User: What is the target, and where does the binder sit on it?

Advisor: It is a DUF1579 domain-containing protein from Cytophagales. The site lies mostly on beta strands, with neighbouring loops, and mixes hydrophobic side chains with polar and charged ones. The binder is a nanobody. All structures and binding outcomes here are computational predictions, not measurements.

User: These are the sequences, each numbered sequentially, with no antibody numbering scheme.

Target: MKNLLLICILLGSVSPANAQETSNPAIEKLAFLEGKWTGPAWISLGPNNSKTLTQKEDVQLMLNKNVLHVEGIGSENGKVLFHALGIISYNKQTEKYNFRAYRETGLSVDAYFIPKGEKWIEWGFDIGNGAKVKYNIRINEKGQWHEVGEFSPDGNKWYKNFEMTLDKTI

Starting nanobody: QVQLQESGGGLVQAGGSLRLSCAASGNTLDLTLMGWYRQAPGKEREFVAAIPGSGIAGYADSVKGRFTISRDNAKNTVYLQMNSLKPEDTAVYYCASILSNYWGQGTQVTVSS

What does asparagine in place of Ser100, in the nanobody's CDR3, do?

Advisor: The mutant is far inferior to the start by the score. Ser100 rests against target Thr105 and hydrogen bonds with its backbone. Asparagine bonds to target Arg103 instead, the pose shifts, and the binder's Tyr37 loses its hydrogen bond to the backbone of target Ile127. A small side chain may suit this loop better.

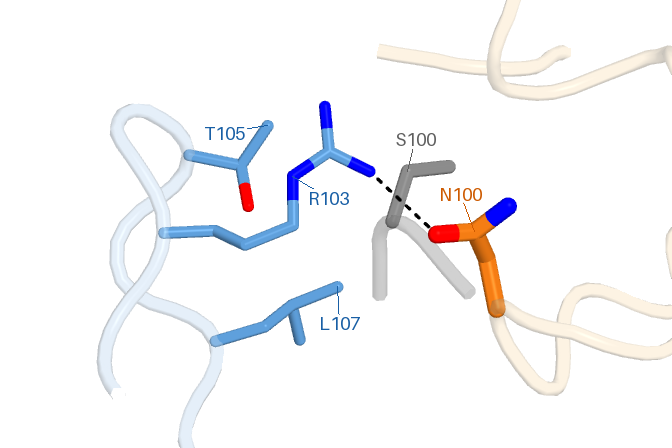
Asparagine in place of Ser100 near target Arg103, Thr105 and Leu107, with the old side chain gray, the new one orange and target residues blue. The close-ups each come from a single predicted structure, whose polar contacts are dashed; the description keeps to bonds found in a majority of the models.

User: And arginine in place of Tyr102, also in CDR3?

Advisor: By the score, it is inferior to the start. Both side chains lie against target Thr105, so the contacts offer no clear cause.

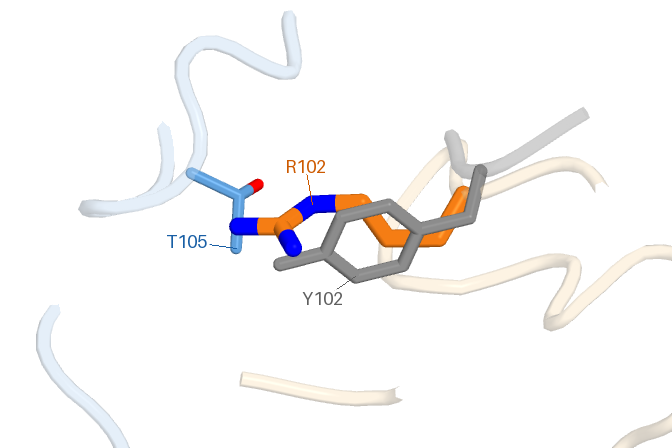
Arginine in place of Tyr102, with target Thr105.

User: What about aspartate in place of Asn101, next door?

Advisor: That mutant is also inferior by the score. Aspartate keeps asparagine's contact with target Leu107, but the binder's Ser100 no longer nestles against target Thr105. A charge beside a leucine is plausibly harder to accommodate than a neutral amide.

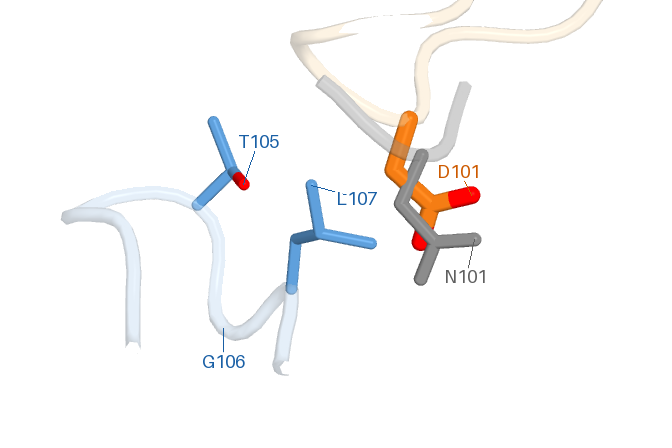
Aspartate in place of Asn101, with target Thr105, Gly106 and Leu107.

User: In CDR2, how does tryptophan in place of Ile56 fare?

Advisor: The score rates it inferior to the start. Isoleucine leans on target Tyr159, whereas tryptophan finds no stable partner. The nanobody shifts, and its framework residues Phe47 and Ala60 lose touch with target Gly128 and Asn129, respectively. The large ring probably cannot fit as isoleucine does.

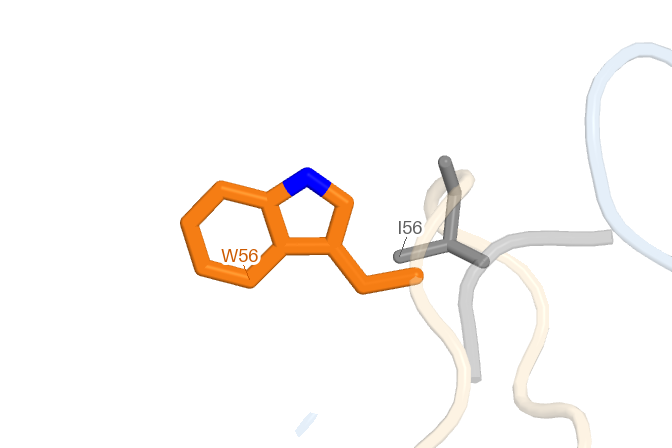
Tryptophan in place of Ile56, with the old binder laid onto the new pose and no target residue near enough to draw.

User: What happens with serine in place of Asp30, in CDR1?

Advisor: The result is far inferior by the score. Asp30 forms a salt bridge with target Arg103, while serine, short and neutral, makes no lasting target contact. The bridge appears to outweigh any repulsion between Asp30 and the target's nearby Glu104.

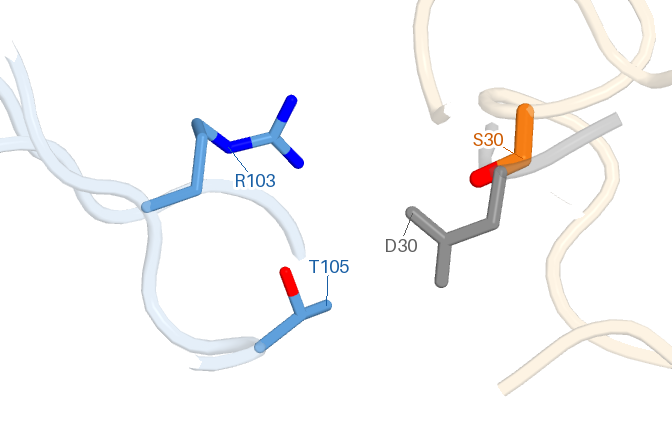
Serine in place of Asp30, with target Arg103 and Thr105.

User: And aspartate in place of Tyr59, in CDR2?

Advisor: This one is inferior to the start by the score. Tyrosine only grazes target Asn129 and Pro153, and aspartate holds no steady contact. Yet the pose moves, breaking the bond from the binder's Tyr37 to target Ile127. Tyr59 may help shape the nanobody's own binding face.

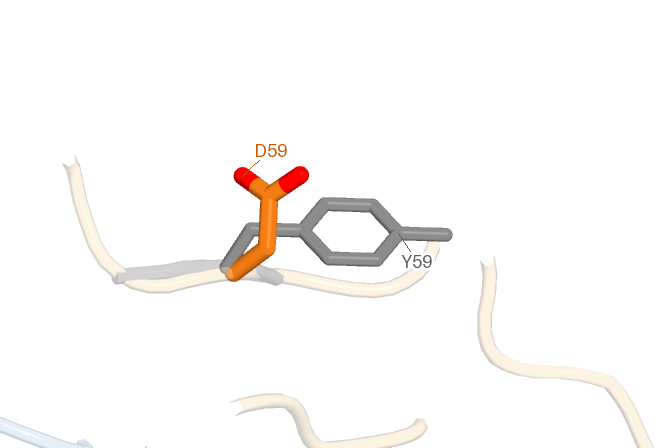
Aspartate in place of Tyr59, with the old binder overlaid on the new pose and no target residue close enough to show.

User: How about proline in place of Ser54, in the same loop?

Advisor: By the score, the mutant is inferior. Serine just brushes target Gly46 and Pro47, and proline makes fuller contact with Pro47. However, the nanobody repositions, parting its Leu29 from target Ile43 and its Tyr37 from the Ile127 backbone. Proline's rigid ring may gain one contact at the expense of the wider fit.

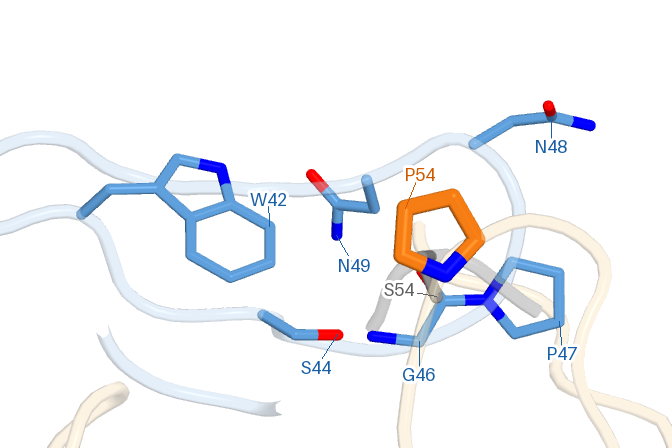
Proline in place of Ser54, with the old binder laid onto the new pose, near target Trp42, Ser44, Gly46 and Pro47.

User: What does isoleucine in place of Ala57, also in CDR2, give?

Advisor: A design inferior to the start by the score. Alanine scarcely reaches target Pro153, and isoleucine has no consistent target contact. The extra hydrophobic bulk finds no partner, though that alone does not explain the decline.

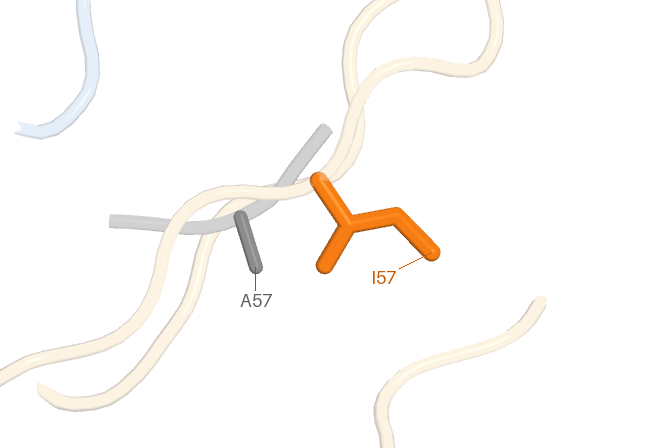
Isoleucine in place of Ala57, with no target residue within drawing range.

User: Back in CDR1, what about glutamine in place of Asp30?

Advisor: It is inferior by the score, though less so than serine. Glutamine hydrogen bonds to target Arg103, Glu104 and the backbone of Leu81, but cannot form the salt bridge, and the binder's Leu29 loses target Ile43. Together, the two mutants suggest that neutral hydrogen bonds only partly replace the charge pair.

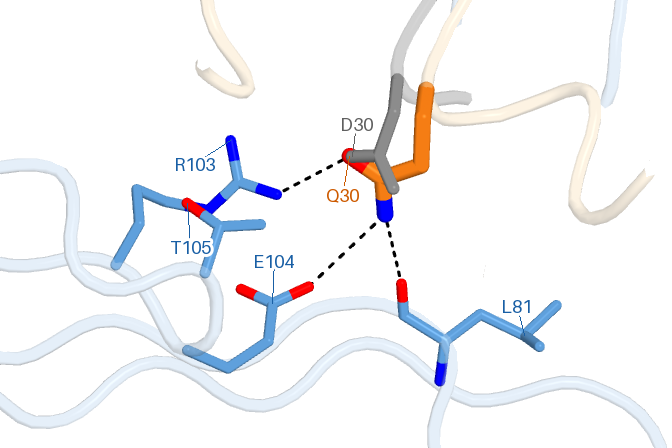
Glutamine in place of Asp30, with target Leu81, Arg103, Glu104 and Thr105.

User: And alanine in place of Gly53, in CDR2?

Advisor: This mutant is superior to the start by the score and becomes the best design so far. Glycine merely skims target Leu45, Gly46 and Pro47, while alanine settles against Leu45. Its methyl group probably fills a small gap beside that hydrophobic side chain, and may also steady the loop.

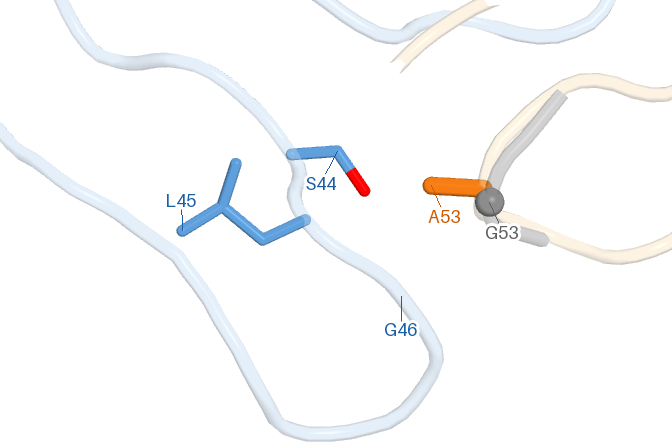
Alanine in place of Gly53, with target Ser44, Leu45 and Gly46.

User: On that background, what does serine in place of Tyr102 do?

Advisor: The score finds it superior to the best design so far, so Ser102 is carried forward with Ala53. Tyrosine's contact with target Thr105 goes, and serine only grazes target Leu107. The contacts do not account for the gain, but the ring is evidently dispensable in the model.

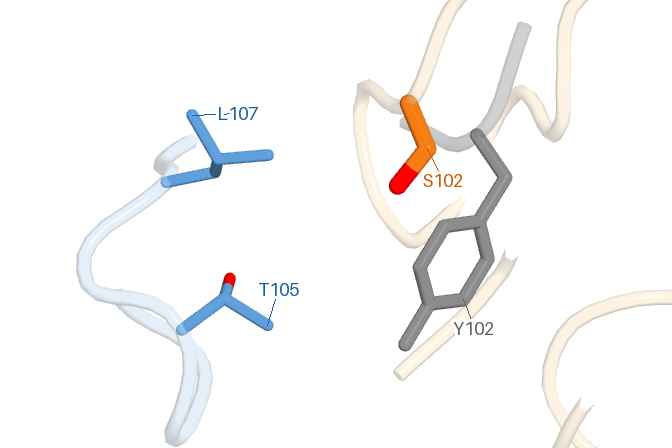
Serine in place of Tyr102, with target Thr105 and Leu107.

User: How does leucine in place of Pro52, in CDR2, compare?

Advisor: It is superior by the score, and the best design so far now carries Leu52, Ala53 and Ser102. Proline touches target Phe151, and leucine keeps that contact while reaching Asn161. The binder's Ile56 also meets Phe151, its Leu29 meets target Lys51, and its Asp61 gains a backbone hydrogen bond to target Asn129. The longer hydrophobic side chain seems to cover the area around the phenylalanine more fully.

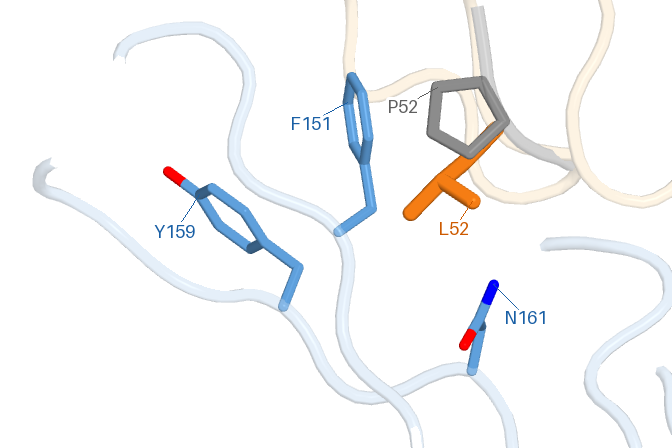
Leucine in place of Pro52, with target Phe151, Tyr159 and Asn161.

User: What about tyrosine in place of Ile98, in CDR3?

Advisor: Against the best design so far, it is inferior by the score. Isoleucine here contacts both Phe125 and Ile127 of the target. Tyrosine retains only Ile127, and the binder's Leu99 loses Phe125 too. A compact, branched side chain likely fits this hydrophobic patch better than a long, flat one.

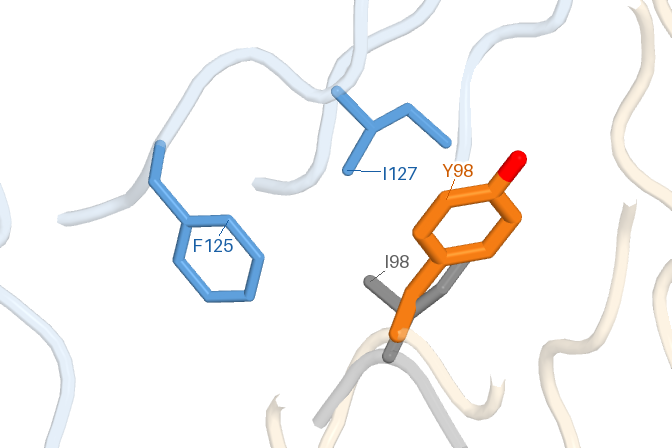
Tyrosine in place of Ile98, with target Phe125 and Ile127.

User: And phenylalanine in place of Ser102?

Advisor: The two are about level by the score, and Ser102 stays. Phenylalanine lies against target Leu107, which serine hardly reaches, without a net benefit. Since both a small residue and a ring serve here, size alone cannot explain the tyrosine and arginine results.

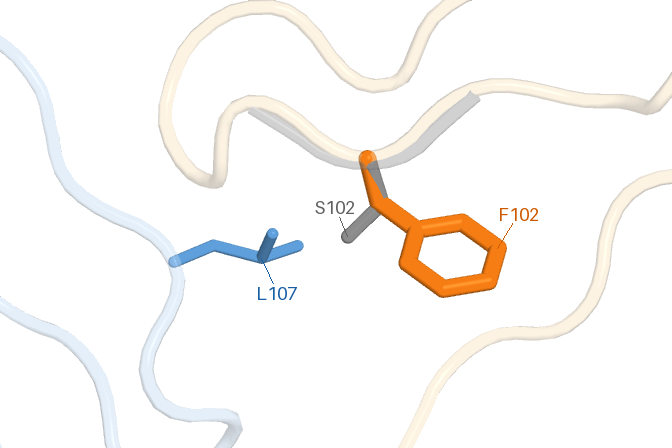
Phenylalanine in place of Ser102, with target Leu107.

User: What comes of leucine in place of Gly58, in CDR2?

Advisor: By the score, that mutant is far inferior to the best design so far. Leucine presses against target Phe151 and Pro153, which glycine only skims. Elsewhere, the binder's Tyr37 loses its bond to target Ile127, and its Gln1 and Leu29 lose target Thr105 and Lys51, respectively. The side chain may act as a wedge where the surfaces need to lie close.

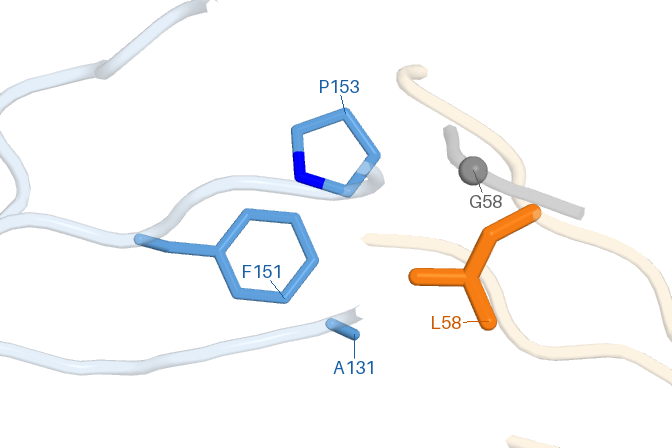
Leucine in place of Gly58, with target Ala131, Phe151 and Pro153.

User: How about lysine in place of Leu52?

Advisor: It is far inferior by the score, and Leu52 stays. Lysine keeps the contacts with target Phe151 and Asn161 and even adds a hydrogen bond to the backbone of target Lys160. The likely cost is partly burying a positive charge without an acidic partner, where proline and leucine are both nonpolar.

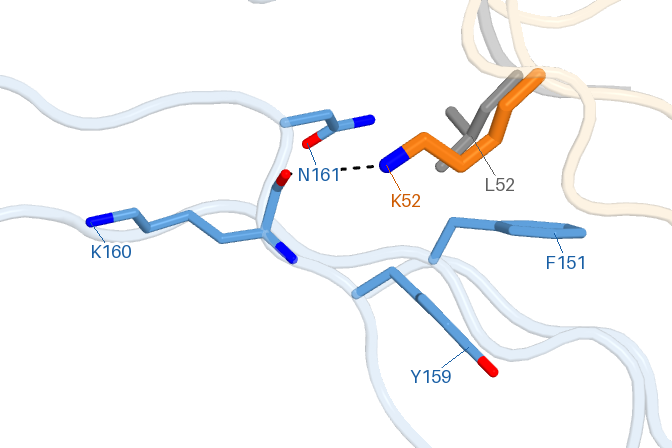
Lysine in place of Leu52, with target Phe151, Tyr159, Lys160 and Asn161.

User: And asparagine in place of Ala53?

Advisor: It roughly ties with the best design so far by the score, so Ala53 remains. Asparagine keeps the contact with target Leu45, touches Gly46, and hydrogen bonds to the side chain and backbone of Ser44. Those bonds may only repay the cost of taking the amide out of water.

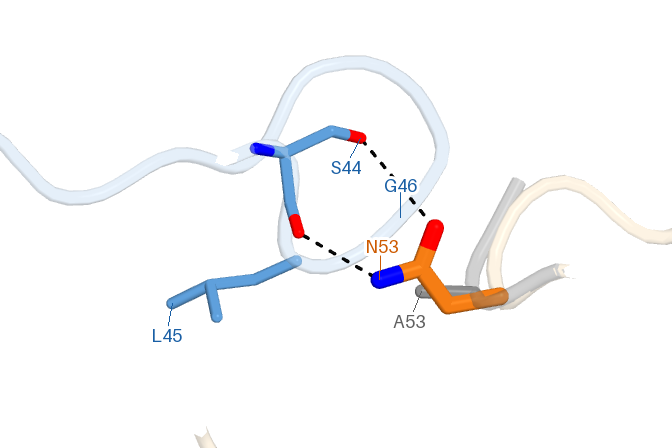
Asparagine in place of Ala53, with target Ser44, Leu45 and Gly46.

User: Which design is best overall?

Advisor: The one with leucine in place of Pro52, alanine in place of Gly53 and serine in place of Tyr102. It is far superior to the start by the score, and its interface is predicted with confidence.

Its sequence is: QVQLQESGGGLVQAGGSLRLSCAASGNTLDLTLMGWYRQAPGKEREFVAAILASGIAGYADSVKGRFTISRDNAKNTVYLQMNSLKPEDTAVYYCASILSNSWGQGTQVTVSS

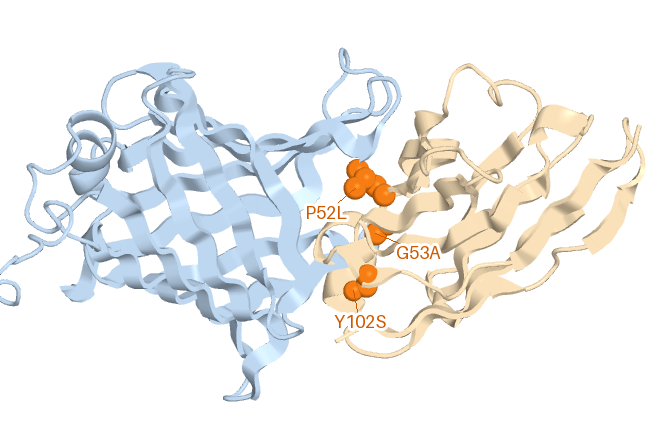
The whole final complex, with the target pale blue, the binder pale orange and side chains that differ from the start as orange spheres.

User: So what does this target want from a binder?

Advisor: The predictions favor hydrophobic contacts of the right size, plus one salt bridge, from the binder's Asp30 to target Arg103. Leucine at binder position 52 covers target Phe151 alongside the binder's Leu33, Ala50 and Ile56. The binder's Ile98 and Leu99 share target Phe125, and its Leu29 lies among target Ile43, Lys51, Leu53 and Leu81. From the framework, Tyr37 and Phe47 hold the target's stretch around Ile127.

Binder position 53 suits alanine or asparagine against target Leu45, and position 102 takes serine or phenylalanine, while Ser54, Ala57, Tyr59 and Ser100 outdo the one replacement tried for each. The predictions disfavor removing the charge at 30, adding bulk at 56, 58 or 98, and introducing lysine at 52, aspartate at 101 or arginine at 102. A new contact is best judged by what happens to the rest of the interface.